# Mutating a nanobody against RuvA

The target was the Holliday junction branch migration complex subunit RuvA, from Bacteroidota.

Target sequence: MFAYIDGKLVFKCAAYVIIEAGGVGYHINISIHTYAKLPETENCKLYVWQHIKEDAHTLYGFADEGERRVFLHLISVSGIGPGTGRMILSSITPDEIQVAIVKGDVPLIQKIKGIGPKTAQRMILELQDKLKKEGIETLSSLPQYNTIKNEALSALVMLGFAKNVAEKALDNVYKRETGDLSVEQLIKFALKSL

Starting nanobody, numbered sequentially along its chain: QVQLQESGGGLVQPGGSLRLSCAASGSISDLNYMGWYRQPPGKQREWVATIYSVGSTLYADSVKGRFAISRDNAKNTVYLQMNDLKPEDTAVYYCNALDGDDESWGQGTQVTVSS

Backbone model:
């Protein structure tokens, strides 16, 4: 029914926004990913999906049509409703879940709260070919999320250091230090040499 | 409901650095995300950074290139490294976490950037 709501952003938090349009305040549920893309300006346009039940009308909002498409794919899977779809997109980015599905990465998908091995396999079974047809296989490689070094590297790059410089600094920390290093220790020690 | 405790706040000169910590009462790998908000004096609480359970990160534009969120799953702790601090970074910093539909907040830690 509704494709988008475009109006005055009168309230925002990480869980929902209120957009006023034509004298009506629309309560729109969002993900943290959508929240991060909200404009600083008074006006806001969100793409929406309306979930209509006998006892409720619920709006879900997205920063762009691509994010909404990913959400609609997720909830099309048997056993995944809108609440679970929002929870998935609160645990992984829209781009990352698409690539994980195309690559058949059951272990990664299972790390999402509320997603067991059967649901993860069903997501791949029902969505993999659709996403491949949409060209998702041409996306960049997934960042590594589960290695201590890669989390430290990502933090150093975000602090403004070139990837190759940050990576060399981390390698040097591993040469000097013995024992198991935390992500925090790696960042701290690497920063001393940068 | 997860309990969160921030630490590491303090007084720092402009251009300086601080590192905030947020210890969680339970496994942070079981949460959807953890993150940081801040409340400047006389202003509304504003979002700073988020780390997803899978390790991906998001940042507010005002802190990109200066702040980095990270975590240690073994210690159930999330960090905020803050570099090149400015007077406008003065705020109470709050850690938060999402566990399904349950959002948890810490008590806050004061960061003051003043010459």
């Amino acid at each position: 029914m509704f494709a988008y709501i475009d109006g005055k952003l009168v309230f925002k938090c990480a869980a929902y926004v209120i957009i006023e349009a034509g004298g009506v305040g629309y309560h729109i549920n969002i993900s943290i990913h959508t929240y991060a893309k909200l404009p600083e300006t008074e006006n806001c346009k969100l793409y929406v999906w309306q979930h209509i039940k006998e006892d409720a009308h619920t709006l879900y909002g997205f920063a762009d049509e691509g994010e909404r498409r990913v959400f609609l794919h997720l909830i099309s899977v048997s056993g995944i409703g809108p609440g679970t779809g929002r929870m998935i997109l609160s645990s992984i980015t829209p781009d990352e879940i698409q690539v994980a599905i195309v690559k058949g990465d059951v272990p990664l998908i299972q790390k999402i709260k509320g997603i067991g091995p059967k649901t993860a396999q069903r997501m791949i079974l029902e969505l993999q070919d659709k996403l491949k047809k949409e060209g998702i296989e041409t996306l960049s490689s997934l960042p590594q999320y589960n290695t201590i070094k890669n989390e430290a590297l990502s933090a150093l790059v975000m602090l403004g250091f070139a990837k190759n410089v940050a990576e060399k600094a981390l390698d040097n920390v591993y040469k000097r230090e013995t024992g198991d290093l935390s992500v925090e220790q790696l960042i701290k020690f690497a920063l001393k040499s940068l | 409901q997860v309990q969160l405790q921030e630490s590491g706040g303090g007084l720092v000169q402009p251009g300086g650095s601080l590192r905030l910590s947020c210890a969680a009462s339970g496994s942070i790998s079981d949460l959807n995300y953890m993150g940081w908000y801040r409340q400047p004096p006389g202003k509304q609480r504003e979002w700073v950074a988020t780390i997803y359970s899978v390790g991906s990160t998001l940042y507010a534009d005002s802190v990109k290139g200066r702040f980095a969120i990270s975590r240690d799953n073994a210690k159930n702790t999330v960090y905020l490294q803050m570099n090149d601090l400015k007077p406008e970074d003065t705020a109470v910093y709050y850690c938060n976490a999402l566990d399904g539909d349950d959002e948890s907040w810490g008590q806050g830690t004061q960061v003051t950037v003043s010459s």

All structures and outcomes described here were computed predictions, not laboratory measurements.

## Round 1: Y52N

The first mutation replaced Y52, in the binder's CDR2 loop, with asparagine. The tyrosine had packed against target residues I32, S90, S91, I92 and T93. The variant's predicted grip on the target was far looser than before, so the starting design remained the template, the best design so far.

N52 formed a hydrogen bond with the target's E96 but kept none of the ring's packing. The binder shifted, its T50 left target I32, and its framework residue R19 lost a salt bridge with target E184. A single polar contact was apparently poor compensation for uncovering a partly hydrophobic surface.

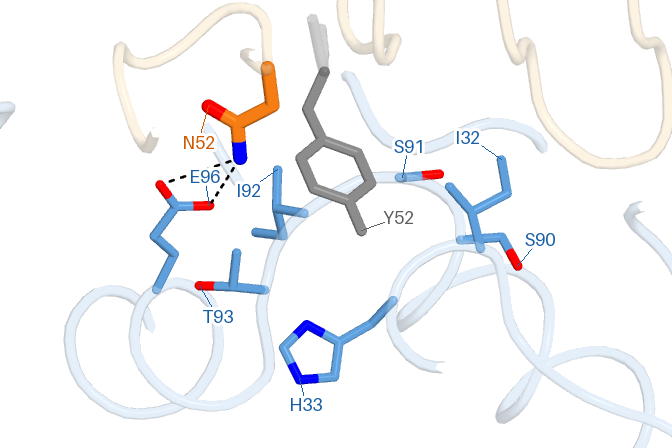
Y52N is shown with the old side chain in gray, the new one in orange and target residues, including I32, S91, I92 and E96, in blue. Each close-up shows one of several predicted models, with close polar atoms joined by dashes; only those that persist from model to model count as bonds in the text.

## Round 2: T50S

Binder T50, also in CDR2, rested against the target's I32. Changing it to serine was expected to weaken binding severely, and the template was kept.

The variant could not be placed on the target with confidence. Serine retains threonine's hydroxyl but lacks its methyl group, which suggested that this small piece of nonpolar surface mattered beside the isoleucine.

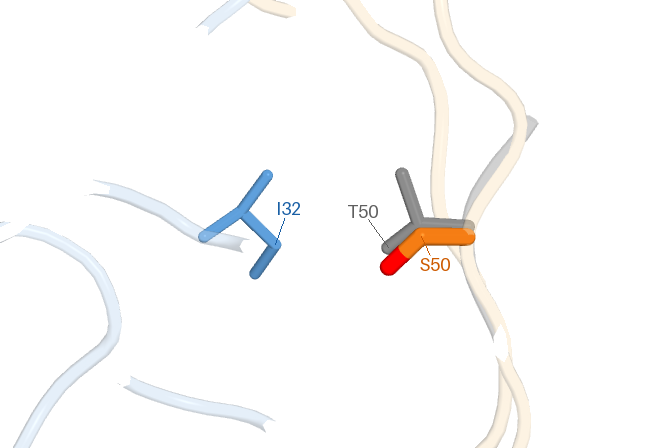
T50S is shown beside target I32, with the variant laid onto the template's pose.

## Round 3: T57D

T57 in the binder's CDR2 only grazed the target's S154. The computed verdict on T57D was reduced binding, and the mutation was not retained.

D57 found no stable partner, and the binder moved. Its V54 gained a backbone hydrogen bond with target S91 and packing against K111, but its L58 left target I32 and the R19 salt bridge broke. The move also brought binder E46 close to target E40, an unfavorable pairing of like charges. The added negative charge may have disturbed the docking, although the contacts did not show how.

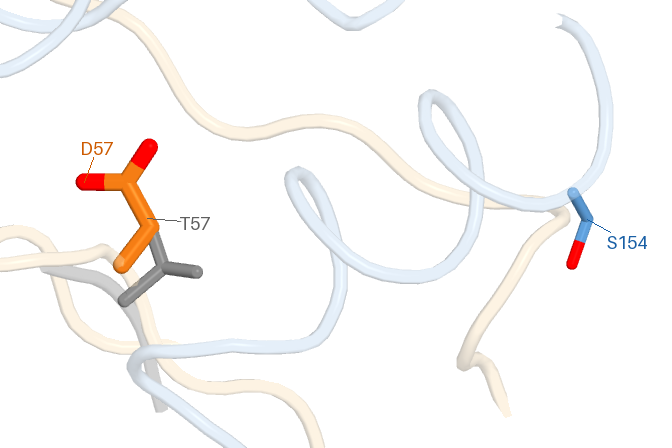
T57D is shown with target S154.

## Round 4: V54W

Binder V54, in CDR2, packed against the target's I92 and L108. It was exchanged for tryptophan. Judged against the template, the variant's modelled hold on the target was far looser, and valine stayed.

No reliable binding arrangement emerged. Both side chains are hydrophobic, so the likely difficulty was size: a space suited to valine might not admit an indole ring.

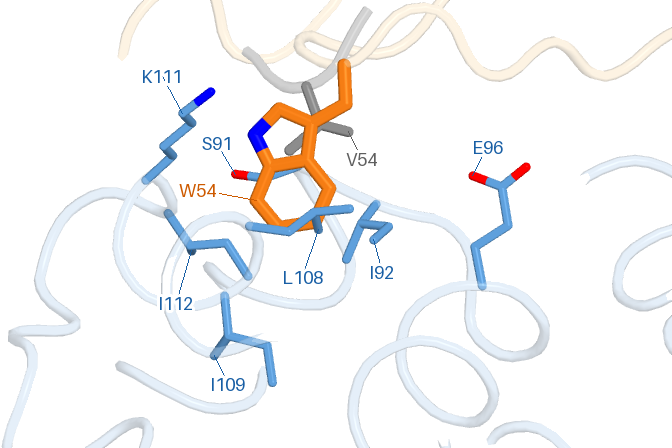
V54W is shown among target residues including I92, L108, K111 and I112.

## Round 5: L58W

L58 in the binder's CDR2 lay against I32 and H33, on a helix of the target. Swapping in tryptophan was predicted to make the nanobody a much weaker binder, so the template was unchanged.

The position of this variant on the target was also uncertain. A plausible explanation was that leucine already filled the available room, leaving a larger, rigid side chain nowhere to go.

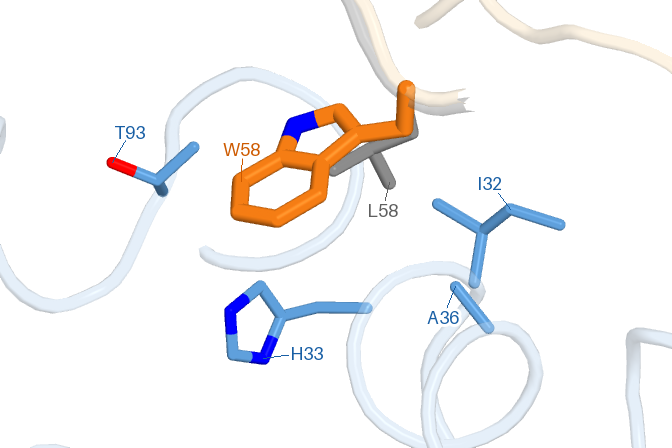
L58W is shown near target I32, H33, A36 and T93, with the variant laid onto the template's pose.

## Round 6: L58G

The same binder leucine, with its contacts to target I32 and H33, was next changed to glycine. The predicted grip was looser than the template's, though the loss was smaller than with tryptophan. Leucine was retained.

G58 made no lasting contact with the target. Other packing disappeared too: binder W47 with target Y35, binder T50 with target I32, and binder Q81 with target L159. Together, the two mutations suggested that position 58 needed a medium-sized side chain, large enough to reach the helix without crowding it.

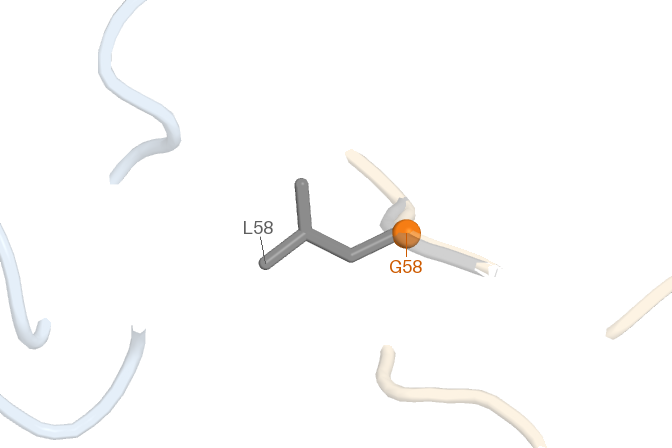
L58G is shown with the old binder laid onto the new pose, with no target residue close enough to be drawn.

## Round 7: Y52W

Binder Y52, which covered target I32 and the stretch from S90 to T93, was replaced with tryptophan. This was expected to weaken binding greatly, and the starting design again remained the template.

The prediction settled on no dependable pose. Aromatic character alone was evidently insufficient here, and the larger ring system probably exceeded the space available.

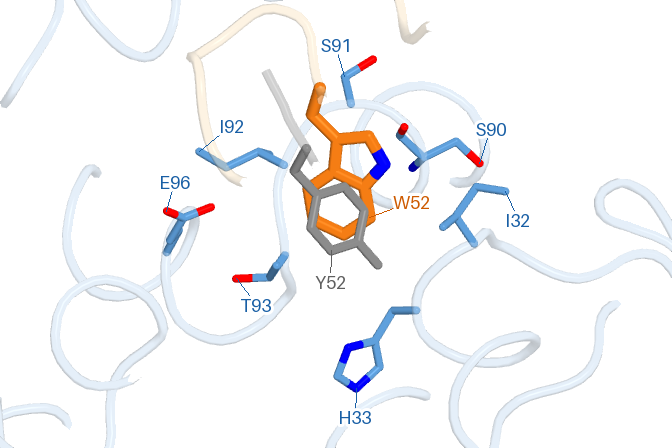
Y52W is shown with target I32, H33, S90 to T93 and E96.

## Round 8: Y59H

Y59, at the end of the binder's CDR2, packed against the target's M158. The computed verdict on Y59H was improved binding, and this variant became the template.

H59 preserved the contact with M158, and binder framework residue A68 now packed against that methionine as well. The smaller ring may have allowed the neighboring framework to settle closer to the target. If so, the benefit came less from the histidine's own contact than from the room it left.

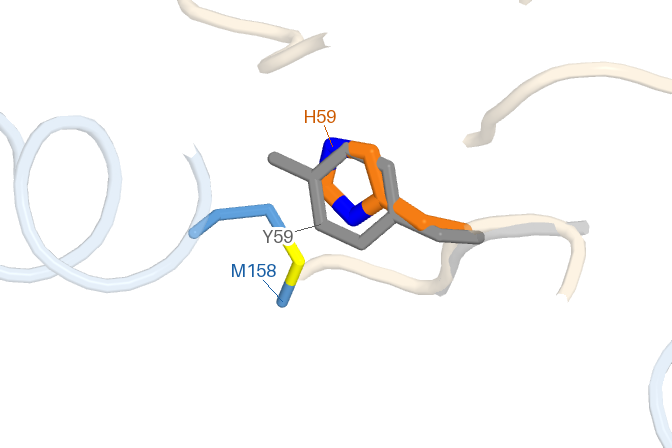
Y59H is shown beside target M158.

## Round 9: S53Y

In the new template, binder S53 in CDR2 made only slight contact with target S91 and K111. It was mutated to tyrosine. Compared with the template, the variant's predicted hold was much looser, and the mutation was dropped.

No convincing docked arrangement was found. Although serine had touched little, the space around it apparently did not suit a broad, rigid ring.

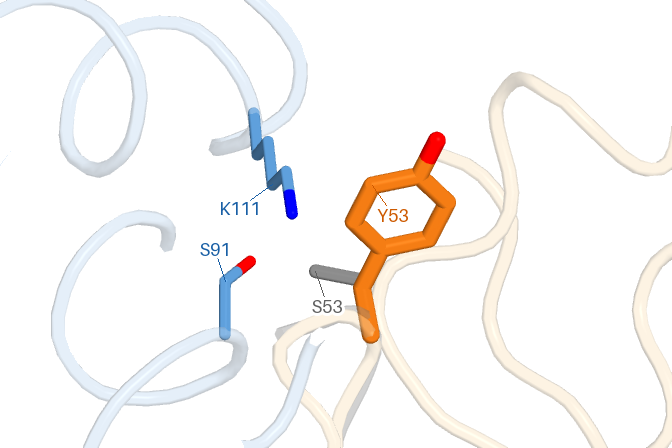
S53Y is shown near target S91 and K111, with the variant laid onto the template's pose.

## Round 10: G55S

Binder G55, in CDR2, just brushed the target's E151. Introducing serine was predicted to yield a far weaker binder, so glycine was kept.

This variant also lacked a well-defined position on the target, and the faint original contact did not explain so large an effect. Glycine can adopt backbone angles that are costly for other residues, so the loop may have needed it to turn. Alternatively, there may have been no room for a side chain.

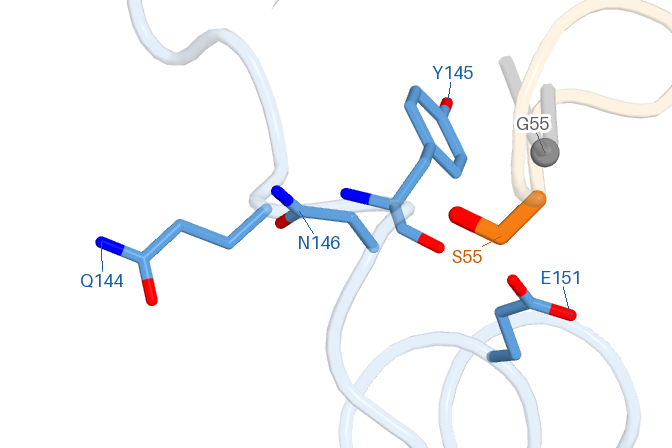
G55S is shown near target Q144, Y145, N146 and E151, with the variant laid onto the template's pose.

## Round 11: Y52L

Binder Y52 still packed against target I32 and S90 to T93 when it was changed to leucine. The variant's predicted grip was tighter than before, and Y52L joined Y59H in the template.

L52 packed only against target S91 and I92. Next door, binder S53 regained a hydrogen bond to the backbone of S91 that had been present in the starting design. Fit therefore seemed to matter more than the extent of contact. Asparagine was probably too polar and tryptophan too large, whereas leucine offered hydrophobic packing while letting the loop approach the target.

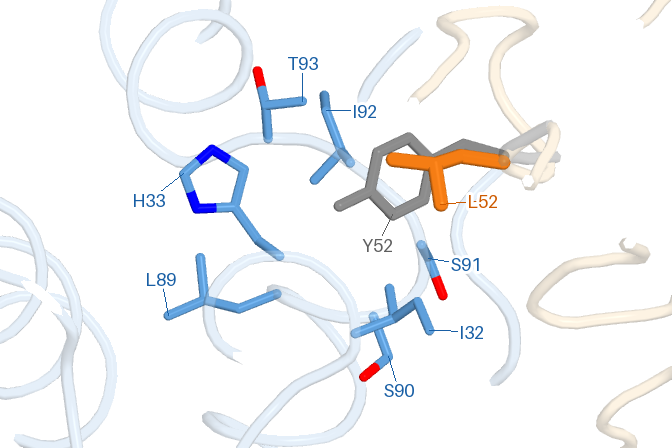
Y52L is shown with target I32, H33 and L89 to T93.

## Round 12: S53Q

Binder S53, now hydrogen-bonded to the backbone of target S91, was replaced with glutamine. The mutation was expected to improve binding and was carried forward with Y52L and Y59H.

Q53 packed against target S91 and I112 and formed hydrogen bonds to the backbone of K111 and K113. The main chains of binder Q53 and V54 also bonded to the main chain of target S91. Glutamine's slender, flexible side chain probably let its amide reach backbone groups that were too distant for serine, without the bulk of tyrosine.

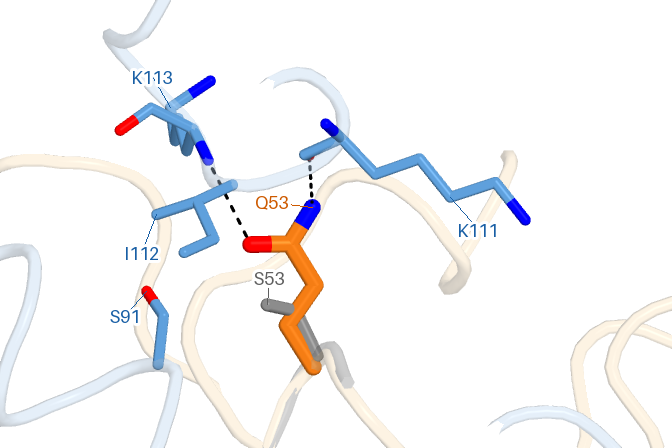
S53Q is shown with target S91, K111, I112 and K113.

## Round 13: D99S

D99, in the binder's CDR3, formed a salt bridge with the target's K113. The computed verdict on D99S was essentially unchanged binding, and the template kept its aspartate.

S99 made only glancing contact with the lysine, so the salt bridge seemed to have contributed little. This would be typical of an exposed ion pair, whose partners are nearly as well satisfied by water.

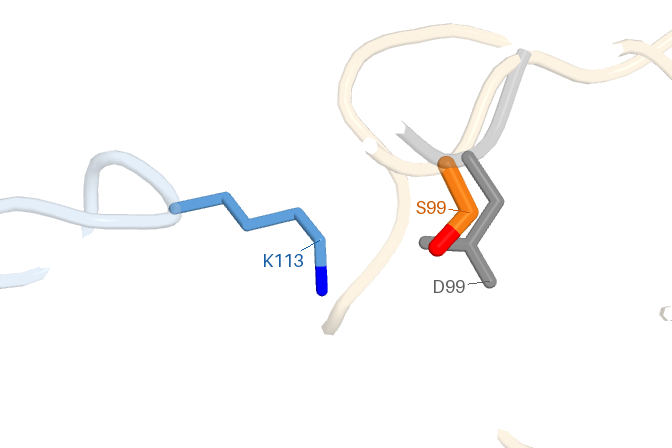
D99S is shown beside target K113.

## Round 14: Q53Y

Binder Q53, which packed against target S91 and I112 and bonded to the backbone of S91, K111 and K113, was exchanged for tyrosine. Measured only by prediction, the variant's hold was far looser than the template's, and glutamine stayed.

Y53 packed against the same target residues but made none of the hydrogen bonds. The binder shifted, separating its R19 from target E184 and its L58 from target I32. Tyrosine had now fared badly here in two backgrounds, suggesting that ring packing could not replace well-placed backbone hydrogen bonds.

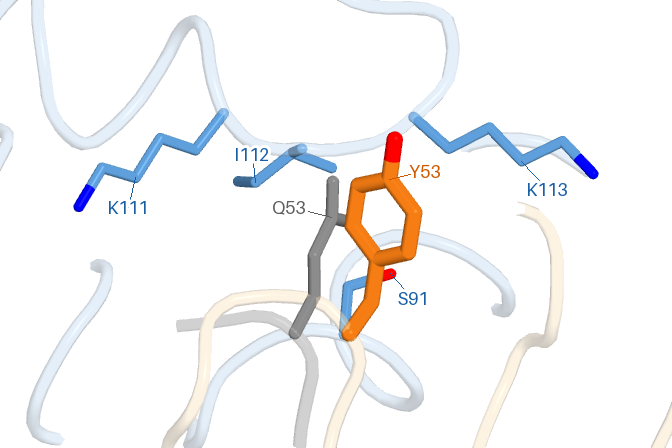
Q53Y is shown with target S91, K111, I112 and K113.

## Round 15: Y33V

Y33, in the binder's CDR1, packed against target I32 and S90. Substituting valine was predicted to make the nanobody a much weaker binder, and the template was retained.

V33 still touched I32 but no longer reached S90. In the altered pose, binder D101 gained a salt bridge with target R86, while the R19 salt bridge and the packing of L58 on target I32 were lost. Valine was probably too short to span the two target helices as tyrosine had.

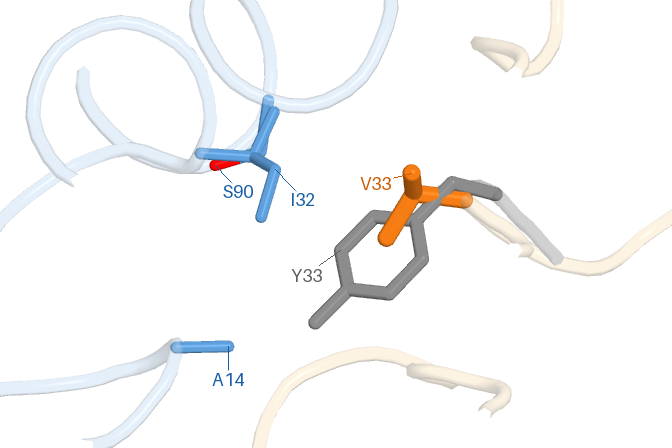
Y33V is shown with target A14, I32 and S90.

## Round 16: Y33N

Binder Y33, bridging target I32 and S90, was then changed to asparagine. The predicted grip was looser than the template's, though less so than with valine, and tyrosine was kept.

N33 formed a hydrogen bond to the backbone of target S90 but did not pack against I32. The binder again shifted, gaining the salt bridge between its D101 and target R86 while losing the R19 salt bridge and the contact of L58 with target H33. Each replacement preserved only one of tyrosine's partners, which suggested that the position needed to engage both.

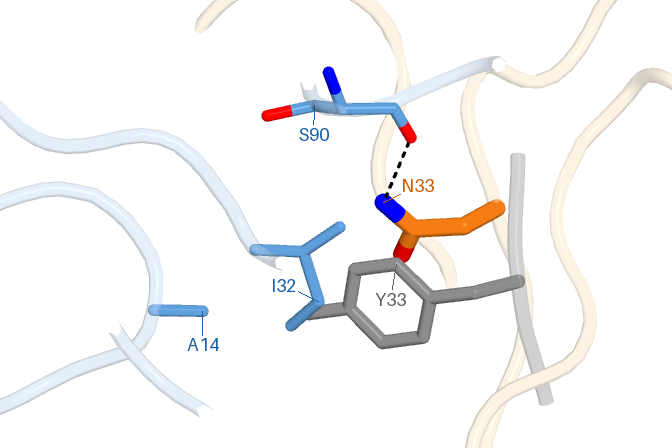
Y33N is shown with target A14, I32 and S90.

## The design with Y52L, S53Q and Y59H

The best design overall was the template from round 12. Its interface was modelled with confidence, and it was predicted to bind far better than the starting nanobody.

Final sequence: QVQLQESGGGLVQPGGSLRLSCAASGSISDLNYMGWYRQPPGKQREWVATILQVGSTLHADSVKGRFAISRDNAKNTVYLQMNDLKPEDTAVYYCNALDGDDESWGQGTQVTVSS

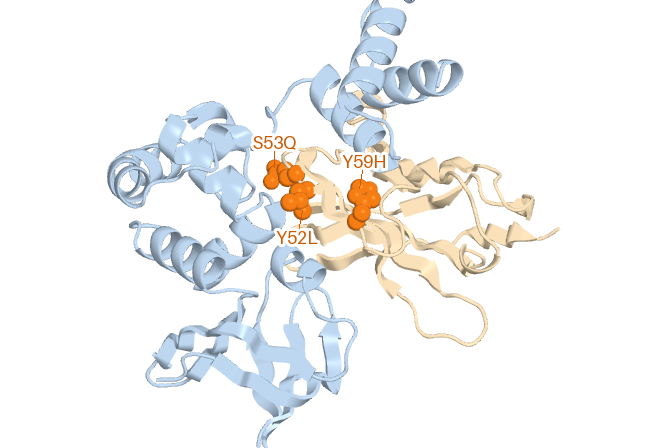
The whole final complex is shown with the target in pale blue, the binder in pale orange and the side chains that differ from the start as orange spheres.

## What the predictions favored

Against this target, the predictions favored a closely fitted CDR2. Around target I32, they preferred the binder's Y33, the methyl-bearing T50 and the medium-sized L58. Near target I92 and L108, they preferred modest aliphatic side chains, L52 and V54. Position 53 did best with glutamine, whose amide could reach the backbone of target K111 and K113.

A second patch involved the binder's framework. H59 and A68 packed against target M158, Q81 lay against L159 and L191, and R19 and R71 paired with target E184 and E151. The framework positions were never mutated, so their individual importance remained untested, although the R19 salt bridge was lost in each variant whose pose shifted. The salt bridge from binder D99 appeared dispensable.

The predictions argued against tryptophan at binder positions 52, 54 and 58, tyrosine at 53, asparagine at 52 and aspartate at 57. They also disfavored shortening the side chains at 33, 50 and 58, or replacing G55 with serine. Overall, they favored moderately sized side chains that kept the hydrophobic packing and let the loop hydrogen-bond to the target's backbone.